Q: The target is the bacterial CRISPR-associated endoribonuclease Cas2.

Target sequence: MYLLITYDVCTSSPSGAKRLRQVARICQNYGQRVQNSVFECLVEPAQFVSLQHQLLSVIDKELDSLRIYHLGNNYKRQIFCFGKVTSFEIEGELII

Starting antibody Fv: VH: QVQLQQPGSELVRPGASVKLSCKASGYDIKVPTTHWVKQRPGQGLEWIGNILSLVGNINYNEKFKRKATLTVDTSSNTAYMELSSLTSEDSAVYFCTVGILAYWGQGTSVTVSS VL: DVVMTQTPLSLPVSLGDQASISCRSSQSLVNEEGFTNLHWYLQKPGQSPKLLIYKVSNRFSGVPDRFSGSGSGTDFTLKISRVEAEDLGVYFCSQSLNFTTTFGGGTKLEIK

All structures and binding effects here are predictions from modelled interfaces, not measurements.

The first design changes H:leucine 54 to arginine, H:glycine 99 to asparagine and H:tyrosine 103 to serine (H: and L: mark the heavy and light chains, each numbered sequentially; target residues have no prefix). H:Leu54 in CDR-H2 rests against Tyr69. In CDR-H3, H:Gly99 grazes Tyr2 and Glu40, and H:Tyr103 grazes Tyr2. Is the predicted effect on affinity positive, negative or null?

A: Strongly negative. No reliable bound arrangement emerges, and the loss cannot be assigned to any one substitution.

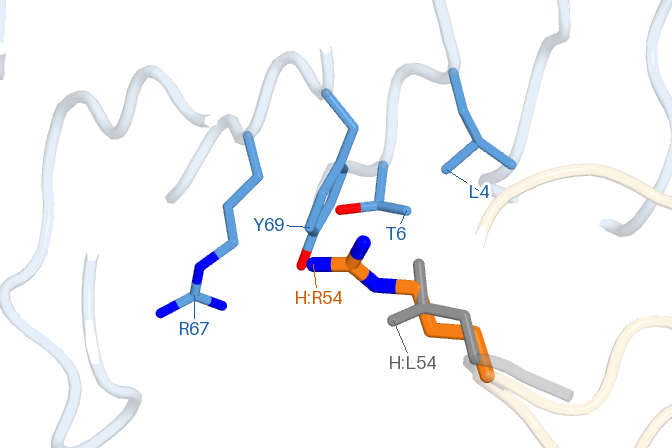
H:leucine 54 to arginine, overlaid on the baseline pose, with the old side chain gray, the new one orange, and target Leu4, Thr6, Arg67 and Tyr69 blue. These views use one predicted model apiece and draw its polar contacts as dashes; the description keeps to bonds found in a majority of the models.

Q: L:Lys55 in CDR-L2 hydrogen-bonds to the Gln28 side chain and the backbones of Gln28 and Gly31. Is L:lysine 55 to glutamine likely to reinforce the interaction?

A: No, it is predicted to undermine it severely, leaving no dependable pose. Shorter, neutral glutamine probably cannot replace an ammonium group that serves several oxygens at once.

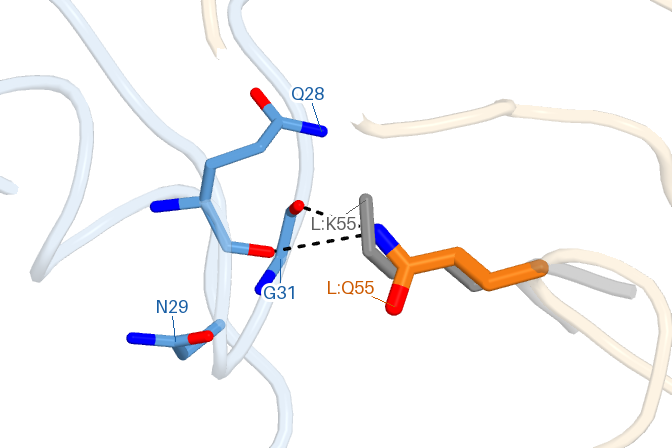
L:lysine 55 to glutamine, with target Gln28, Asn29 and Gly31.

Q: L:Phe35 in CDR-L1 lies against Gln28 and Asn29. Should L:phenylalanine 35 to tryptophan be considered a downgrade?

A: Yes, a large predicted downgrade. The binder's placement becomes uncertain; the larger ring may not fit against this target helix.

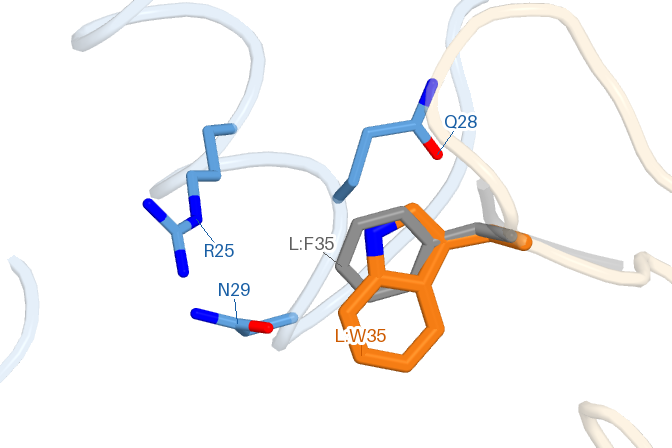
L:phenylalanine 35 to tryptophan, with target Arg25, Gln28 and Asn29.

Q: H:Thr33 in CDR-H1 hydrogen-bonds to Glu40 through backbone and side chain, L:Asn37 in CDR-L1 touches Gln32, and L:Phe99 in CDR-L3 covers Arg33, Val34 and Gln35. After H:threonine 33 to arginine, L:asparagine 37 to tryptophan and L:phenylalanine 99 to threonine, does the binder attach better?

A: No, it is predicted to attach far less well, without a convincing pose. Crowding at two sites and lost aromatic packing at the third could each contribute.

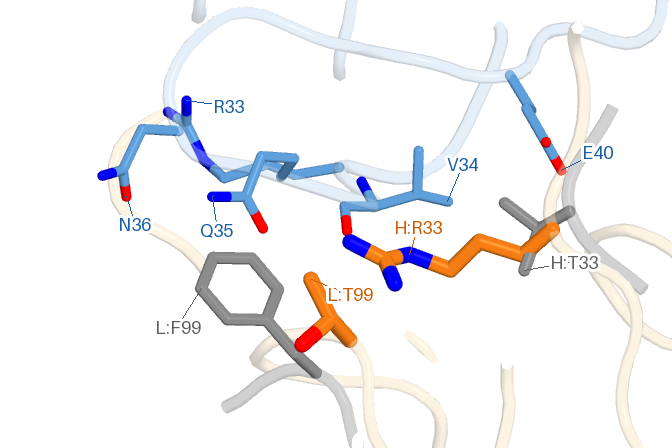
L:phenylalanine 99 to threonine and H:threonine 33 to arginine, overlaid on the baseline pose, with target Arg33 through Asn36 and Glu40.

Q: How is binding affected by H:threonine 33 to histidine alone, at that Glu40 contact?

A: Very negatively, in the prediction. No trustworthy complex forms, perhaps because the bulky polar ring cannot reproduce threonine's fit beside Glu40.

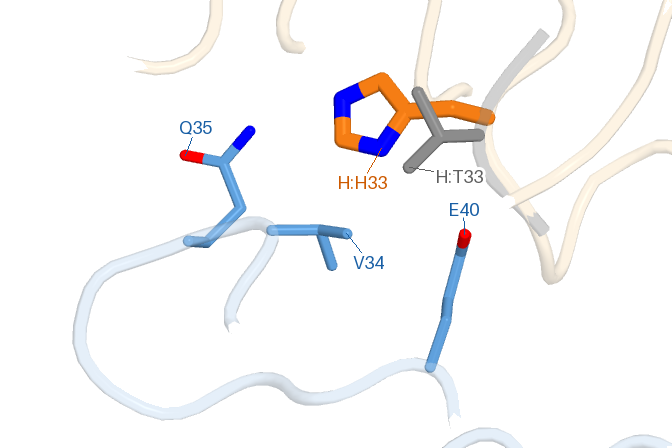
H:threonine 33 to histidine, with target Val34, Gln35 and Glu40.

Q: In CDR-H1, H:Tyr27 touches Leu71, and H:Val31 touches Leu4, Tyr69 and Leu71; L:Phe99 covers Arg33 through Gln35. Is it correct that H:tyrosine 27 to arginine, H:valine 31 to isoleucine and L:phenylalanine 99 to asparagine together outperform the baseline?

A: Incorrect; predicted binding is far weaker, and the pose is unresolved. Losing two aromatic rings is a plausible cause, though neither loss is isolated.

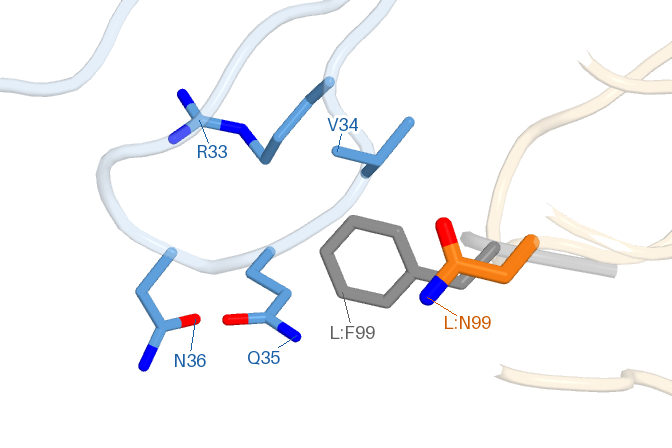
L:phenylalanine 99 to asparagine, with target Arg33, Val34, Gln35 and Asn36.

Q: Consider H:threonine 33 to tyrosine, L:phenylalanine 35 to methionine and L:lysine 55 to glutamate. Between them, the old residues contact Glu40, Gln28, Asn29 and Gly31. Is the predicted effect positive, negative or null?

A: Strongly negative, with no settled pose. One possible cause is that glutamate cannot donate lysine's hydrogen bonds to backbone carbonyls.

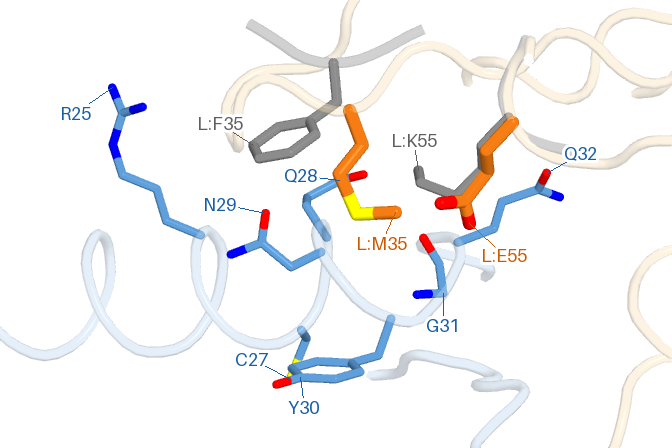
L:phenylalanine 35 to methionine and L:lysine 55 to glutamate, overlaid on the baseline pose, with target Arg25 and Cys27 through Gln32.

Q: H:Leu52 in CDR-H2 meets Leu4, H:Gly99 skims Tyr2 and Glu40, and L:Ser96 in CDR-L3 hardly reaches Gln32. Are H:leucine 52 to phenylalanine, H:glycine 99 to arginine and L:serine 96 to threonine likely to reinforce the interaction?

A: No, they are predicted to undermine it greatly. Three enlargements may overfill the interface, but there is no reliable structure to check. The starting design remains the baseline.

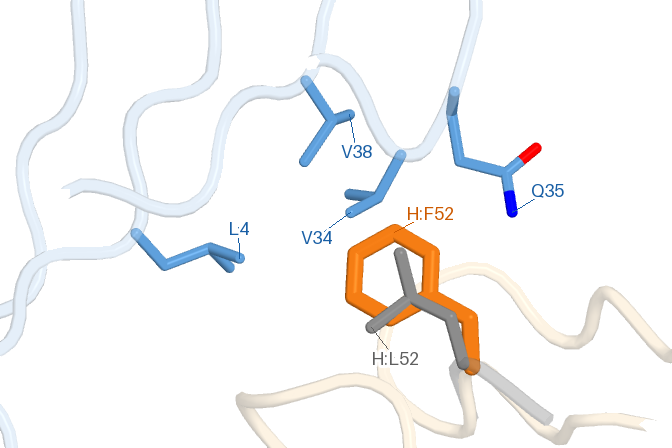
H:leucine 52 to phenylalanine, with target Leu4, Val34, Gln35 and Val38.

Q: Is H:glycine 99 to methionine alone, at that faint contact with Tyr2 and Glu40, a downgrade?

A: No, a predicted upgrade, and it becomes the baseline. H:Met99 settles against Tyr2, as does H:Pro32, while H:Ile100 gains contact with Glu40. Hydrogen bonds from H:Asn57 to Gln35 and from the H:Ile100 backbone to Tyr2 disappear. Filling space beside the aromatic ring with a flexible, nonpolar chain apparently outweighs those losses.

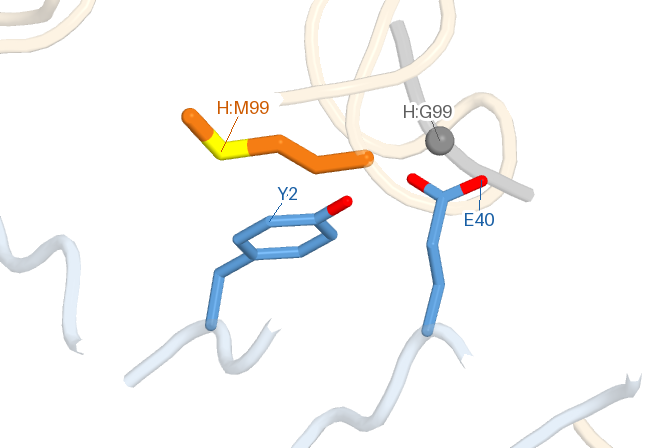
H:glycine 99 to methionine, with target Tyr2 and Glu40.

Q: L:Ser96 only brushes Gln32. After L:serine 96 to valine, does the binder attach better?

A: Yes, it is predicted to attach better, and L:Val96 joins H:Met99 in the baseline. Valine presses against Gln32, and a backbone hydrogen bond from L:Glu33 to Arg25 is regained. The branched side chain probably fills a small gap, since even a polar glutamine offers methylene groups for packing.

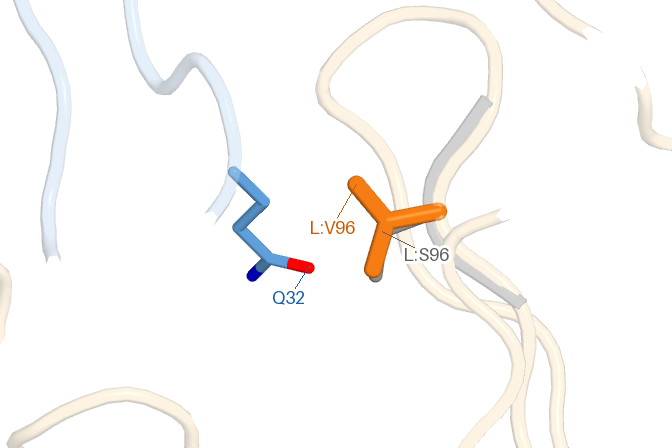
L:serine 96 to valine, with target Gln32.

Q: H:Ile100 in CDR-H3 contacts Gln32, Glu40, Cys41 and Leu42. How is binding affected by H:isoleucine 100 to methionine?

A: Predicted binding hardly changes, so isoleucine stays. Methionine keeps those contacts and adds Gly31, suggesting that either nonpolar chain covers this patch adequately.

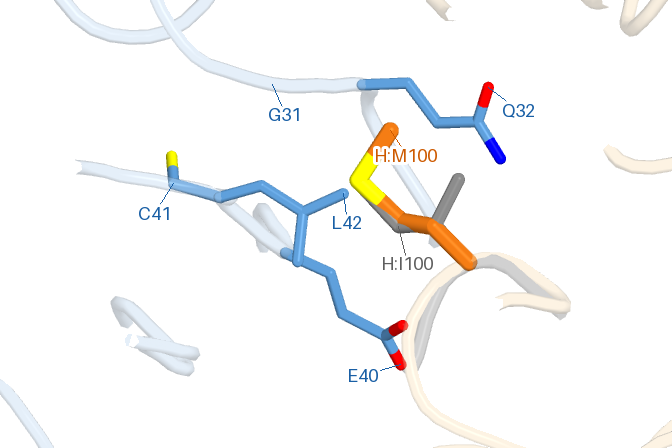
H:isoleucine 100 to methionine, with target Gly31, Gln32, Glu40, Cys41 and Leu42.

Q: H:Leu54 now rests on Leu4 and Tyr69. Is it correct that H:leucine 54 to threonine outperforms the baseline?

A: Incorrect; it is predicted to underperform and is dropped. Threonine still reaches both residues but probably buries less of their hydrophobic surface. Elsewhere, H:Ile100 loses Cys41, and framework residue L:Tyr54 loses its hydrogen bond to the Leu42 backbone.

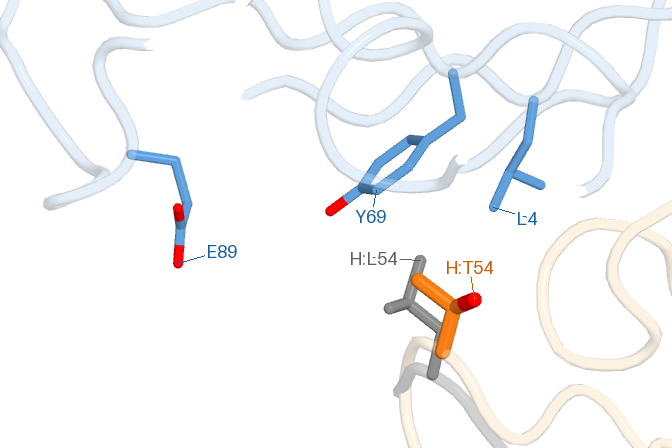
H:leucine 54 to threonine, with target Leu4, Tyr69 and Glu89.

Q: H:Asp28 in CDR-H1 forms a salt bridge with Arg77. Is the predicted effect of H:aspartate 28 to glutamate positive, negative or null?

A: Essentially null, so the baseline stands. The bridge persists, suggesting that either acid can reach Arg77. The H:Ile100 contact with Cys41 and the L:Glu33 backbone bond to Arg25 are lost.

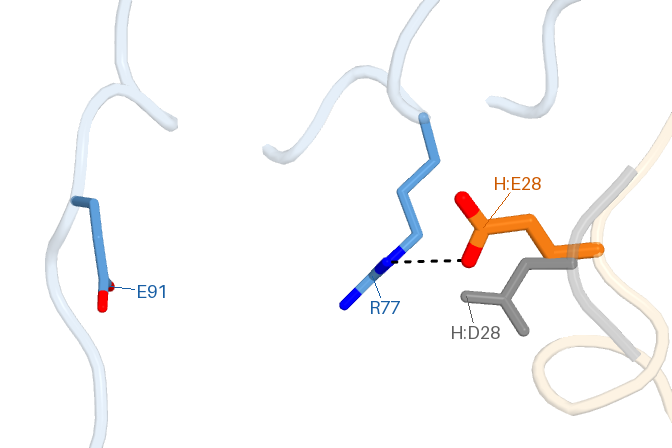
H:aspartate 28 to glutamate, with target Arg77 and Glu91.

Q: H:Leu54 contacts Leu4 and Tyr69, H:Ile100 spans Gln32 and Glu40 through Leu42, and L:Phe99 covers Arg33 through Gln35. Are H:leucine 54 to valine, H:isoleucine 100 to histidine and L:phenylalanine 99 to leucine likely to reinforce the interaction?

A: No, they are predicted to undermine it and are not kept. H:Val54 and L:Leu99 retain their partners. H:His100 hydrogen-bonds to the Glu40 backbone but gives up Cys41 and Leu42, and L:Tyr54 also leaves Leu42. Uncovering that leucine may be costly, though the two smaller side chains could contribute too.

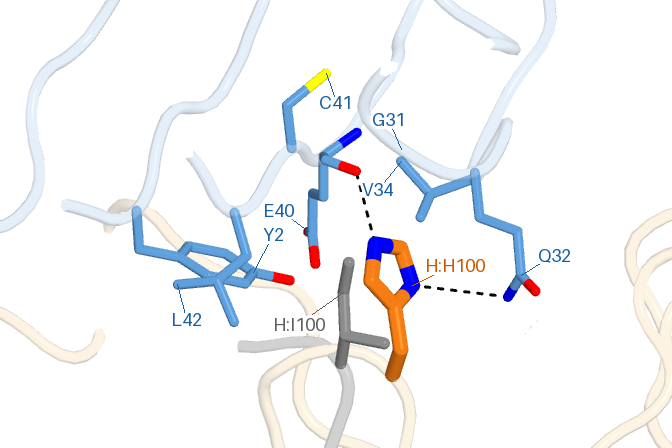
H:isoleucine 100 to histidine, with target residues including Gln32, Glu40, Cys41 and Leu42.

Q: H:Thr33 still makes both its hydrogen bonds to Glu40. Is H:threonine 33 to valine a downgrade?

A: No, essentially a lateral move in predicted binding, leaving the baseline unchanged. Valine keeps the backbone bond and nestles against Val34 and Glu40. H:Asn57 regains its bond to Gln35, while H:Ile100 loses Cys41. Packing by a similarly shaped side chain seems to compensate for the missing hydroxyl.

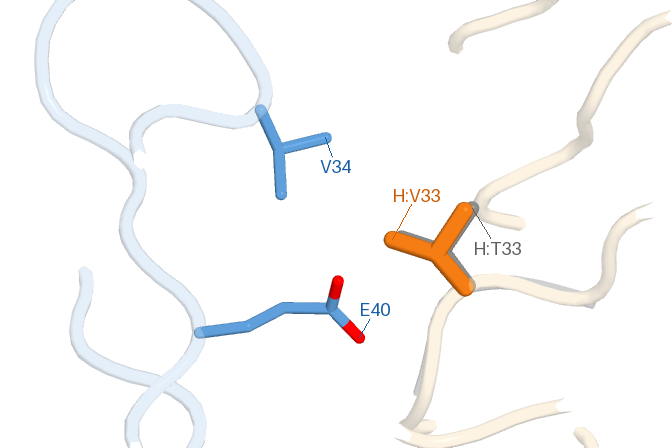
H:threonine 33 to valine, with target Val34 and Glu40.

Q: After H:threonine 33 to phenylalanine, at the same Glu40 contact, does the binder attach better?

A: No, it is predicted to attach less well, so threonine stays. Phenylalanine makes the same contacts as valine, but H:Lys30 now lies near the like-charged Arg77. The ring may displace the loop, consistent with histidine's poor showing here.

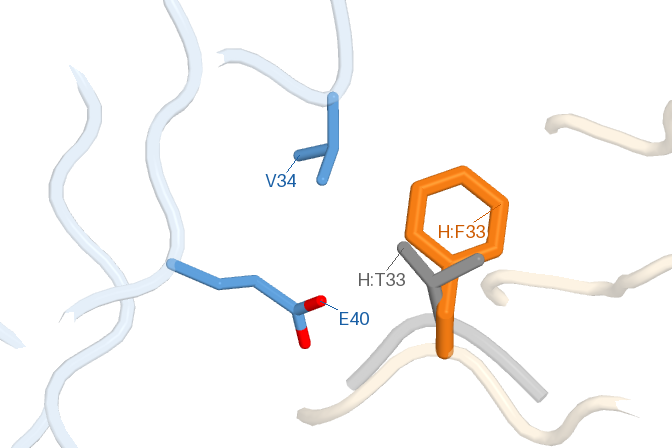
H:threonine 33 to phenylalanine, with target Val34 and Glu40.

Q: L:Glu33 in CDR-L1 touches Ala24, hydrogen-bonds to Arg25 and Gln28, and forms a salt bridge with Arg33. How is binding affected by L:glutamate 33 to aspartate, together with H:threonine 33 to valine beside Glu40 and H:isoleucine 100 to methionine over Gln32 and Glu40 through Leu42?

A: It isn't, really, in the prediction, and the baseline holds. Aspartate loses Ala24 but preserves the polar interactions. H:Val33 contacts Val34 and Glu40 without either hydrogen bond, H:Met100 adds Gly31, and H:Asn57 bonds to Gln35. These conservative substitutions seem to trade small gains for small losses.

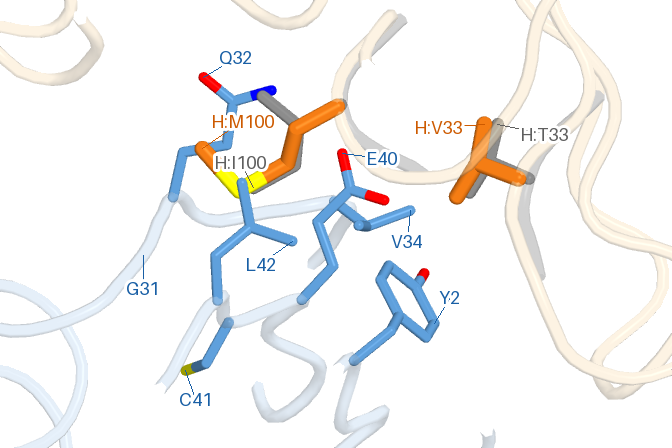
H:isoleucine 100 to methionine and H:threonine 33 to valine, with target residues including Gly31, Val34, Glu40 and Leu42.

Q: In CDR-H1, H:Asp28 pairs with Arg77, H:Pro32 touches Tyr2 and Leu71, and H:Thr33 bonds to Glu40. Is it correct that H:aspartate 28 to glutamate, H:proline 32 to leucine and H:threonine 33 to valine together outperform the baseline?

A: Correct; this design is predicted to bind better and becomes the baseline. H:Glu28 keeps the salt bridge and adds packing and a backbone-to-backbone hydrogen bond with Leu71. H:Leu32 lies against Tyr2, and H:Val33 against Val34 and Glu40. H:Gly26 gains a backbone bond with Asn73, while H:Tyr27 contacts Tyr2 and bonds to its backbone. The Cys41 contact, the L:Glu33 backbone bond to Arg25 and the L:Tyr54 bond to Leu42 are lost.

Removing proline's constraint may let the loop settle closer. The other two substitutions are neutral singly, but leucine never appears alone, so the gain belongs to the combination.

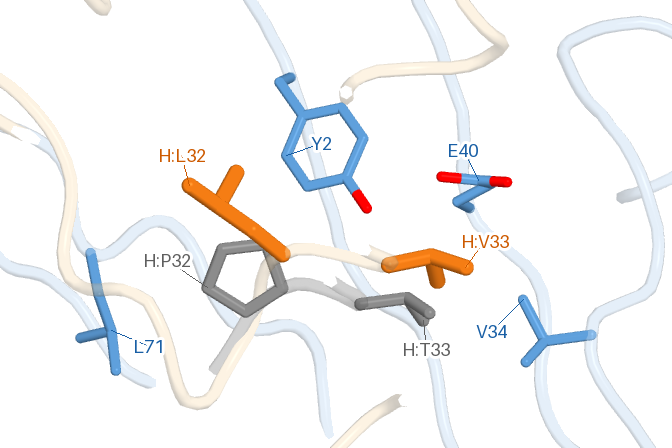
H:threonine 33 to valine and H:proline 32 to leucine, with target Tyr2, Val34, Glu40 and Leu71.

Q: Which design is best overall?

A: That one, carrying H:Glu28, H:Leu32, H:Val33, H:Met99 and L:Val96. It is predicted to bind far better than the start, with a confidently modelled interface.

Final sequence: VH: QVQLQQPGSELVRPGASVKLSCKASGYEIKVLVTHWVKQRPGQGLEWIGNILSLVGNINYNEKFKRKATLTVDTSSNTAYMELSSLTSEDSAVYFCTVMILAYWGQGTSVTVSS VL: DVVMTQTPLSLPVSLGDQASISCRSSQSLVNEEGFTNLHWYLQKPGQSPKLLIYKVSNRFSGVPDRFSGSGSGTDFTLKISRVEAEDLGVYFCSQVLNFTTTFGGGTKLEIK

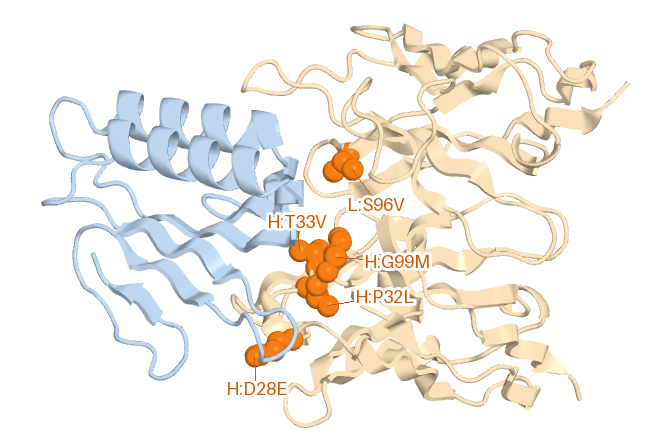
The final complex, with the target pale blue, the binder pale orange and the substituted side chains as orange spheres.

Q: What does this target want from a binder?

A: The predictions favor nonpolar coverage of its strands: H:Met99 and H:Leu32 on Tyr2; H:Val31, H:Leu52 and H:Leu54 around Leu4 and Tyr69; L:Val96 on Gln32; and isoleucine or methionine at H:100 reaching Leu42. L:Phe99 covers Arg33 through Gln35, though its contribution is never isolated.

Along the helix, they favor L:Lys55 as a hydrogen-bond donor and phenylalanine at L:35. Acids at L:33 and H:28 pair with Arg33 and Arg77, with either length apparently tolerated. Beside Glu40, H:33 suits a small branched residue, threonine or valine.

They disfavor rings at H:33, tryptophan at L:35, threonine at H:54 and replacing L:Lys55. Added bulk looks most useful where it is nonpolar and a small residue scarcely reaches the target.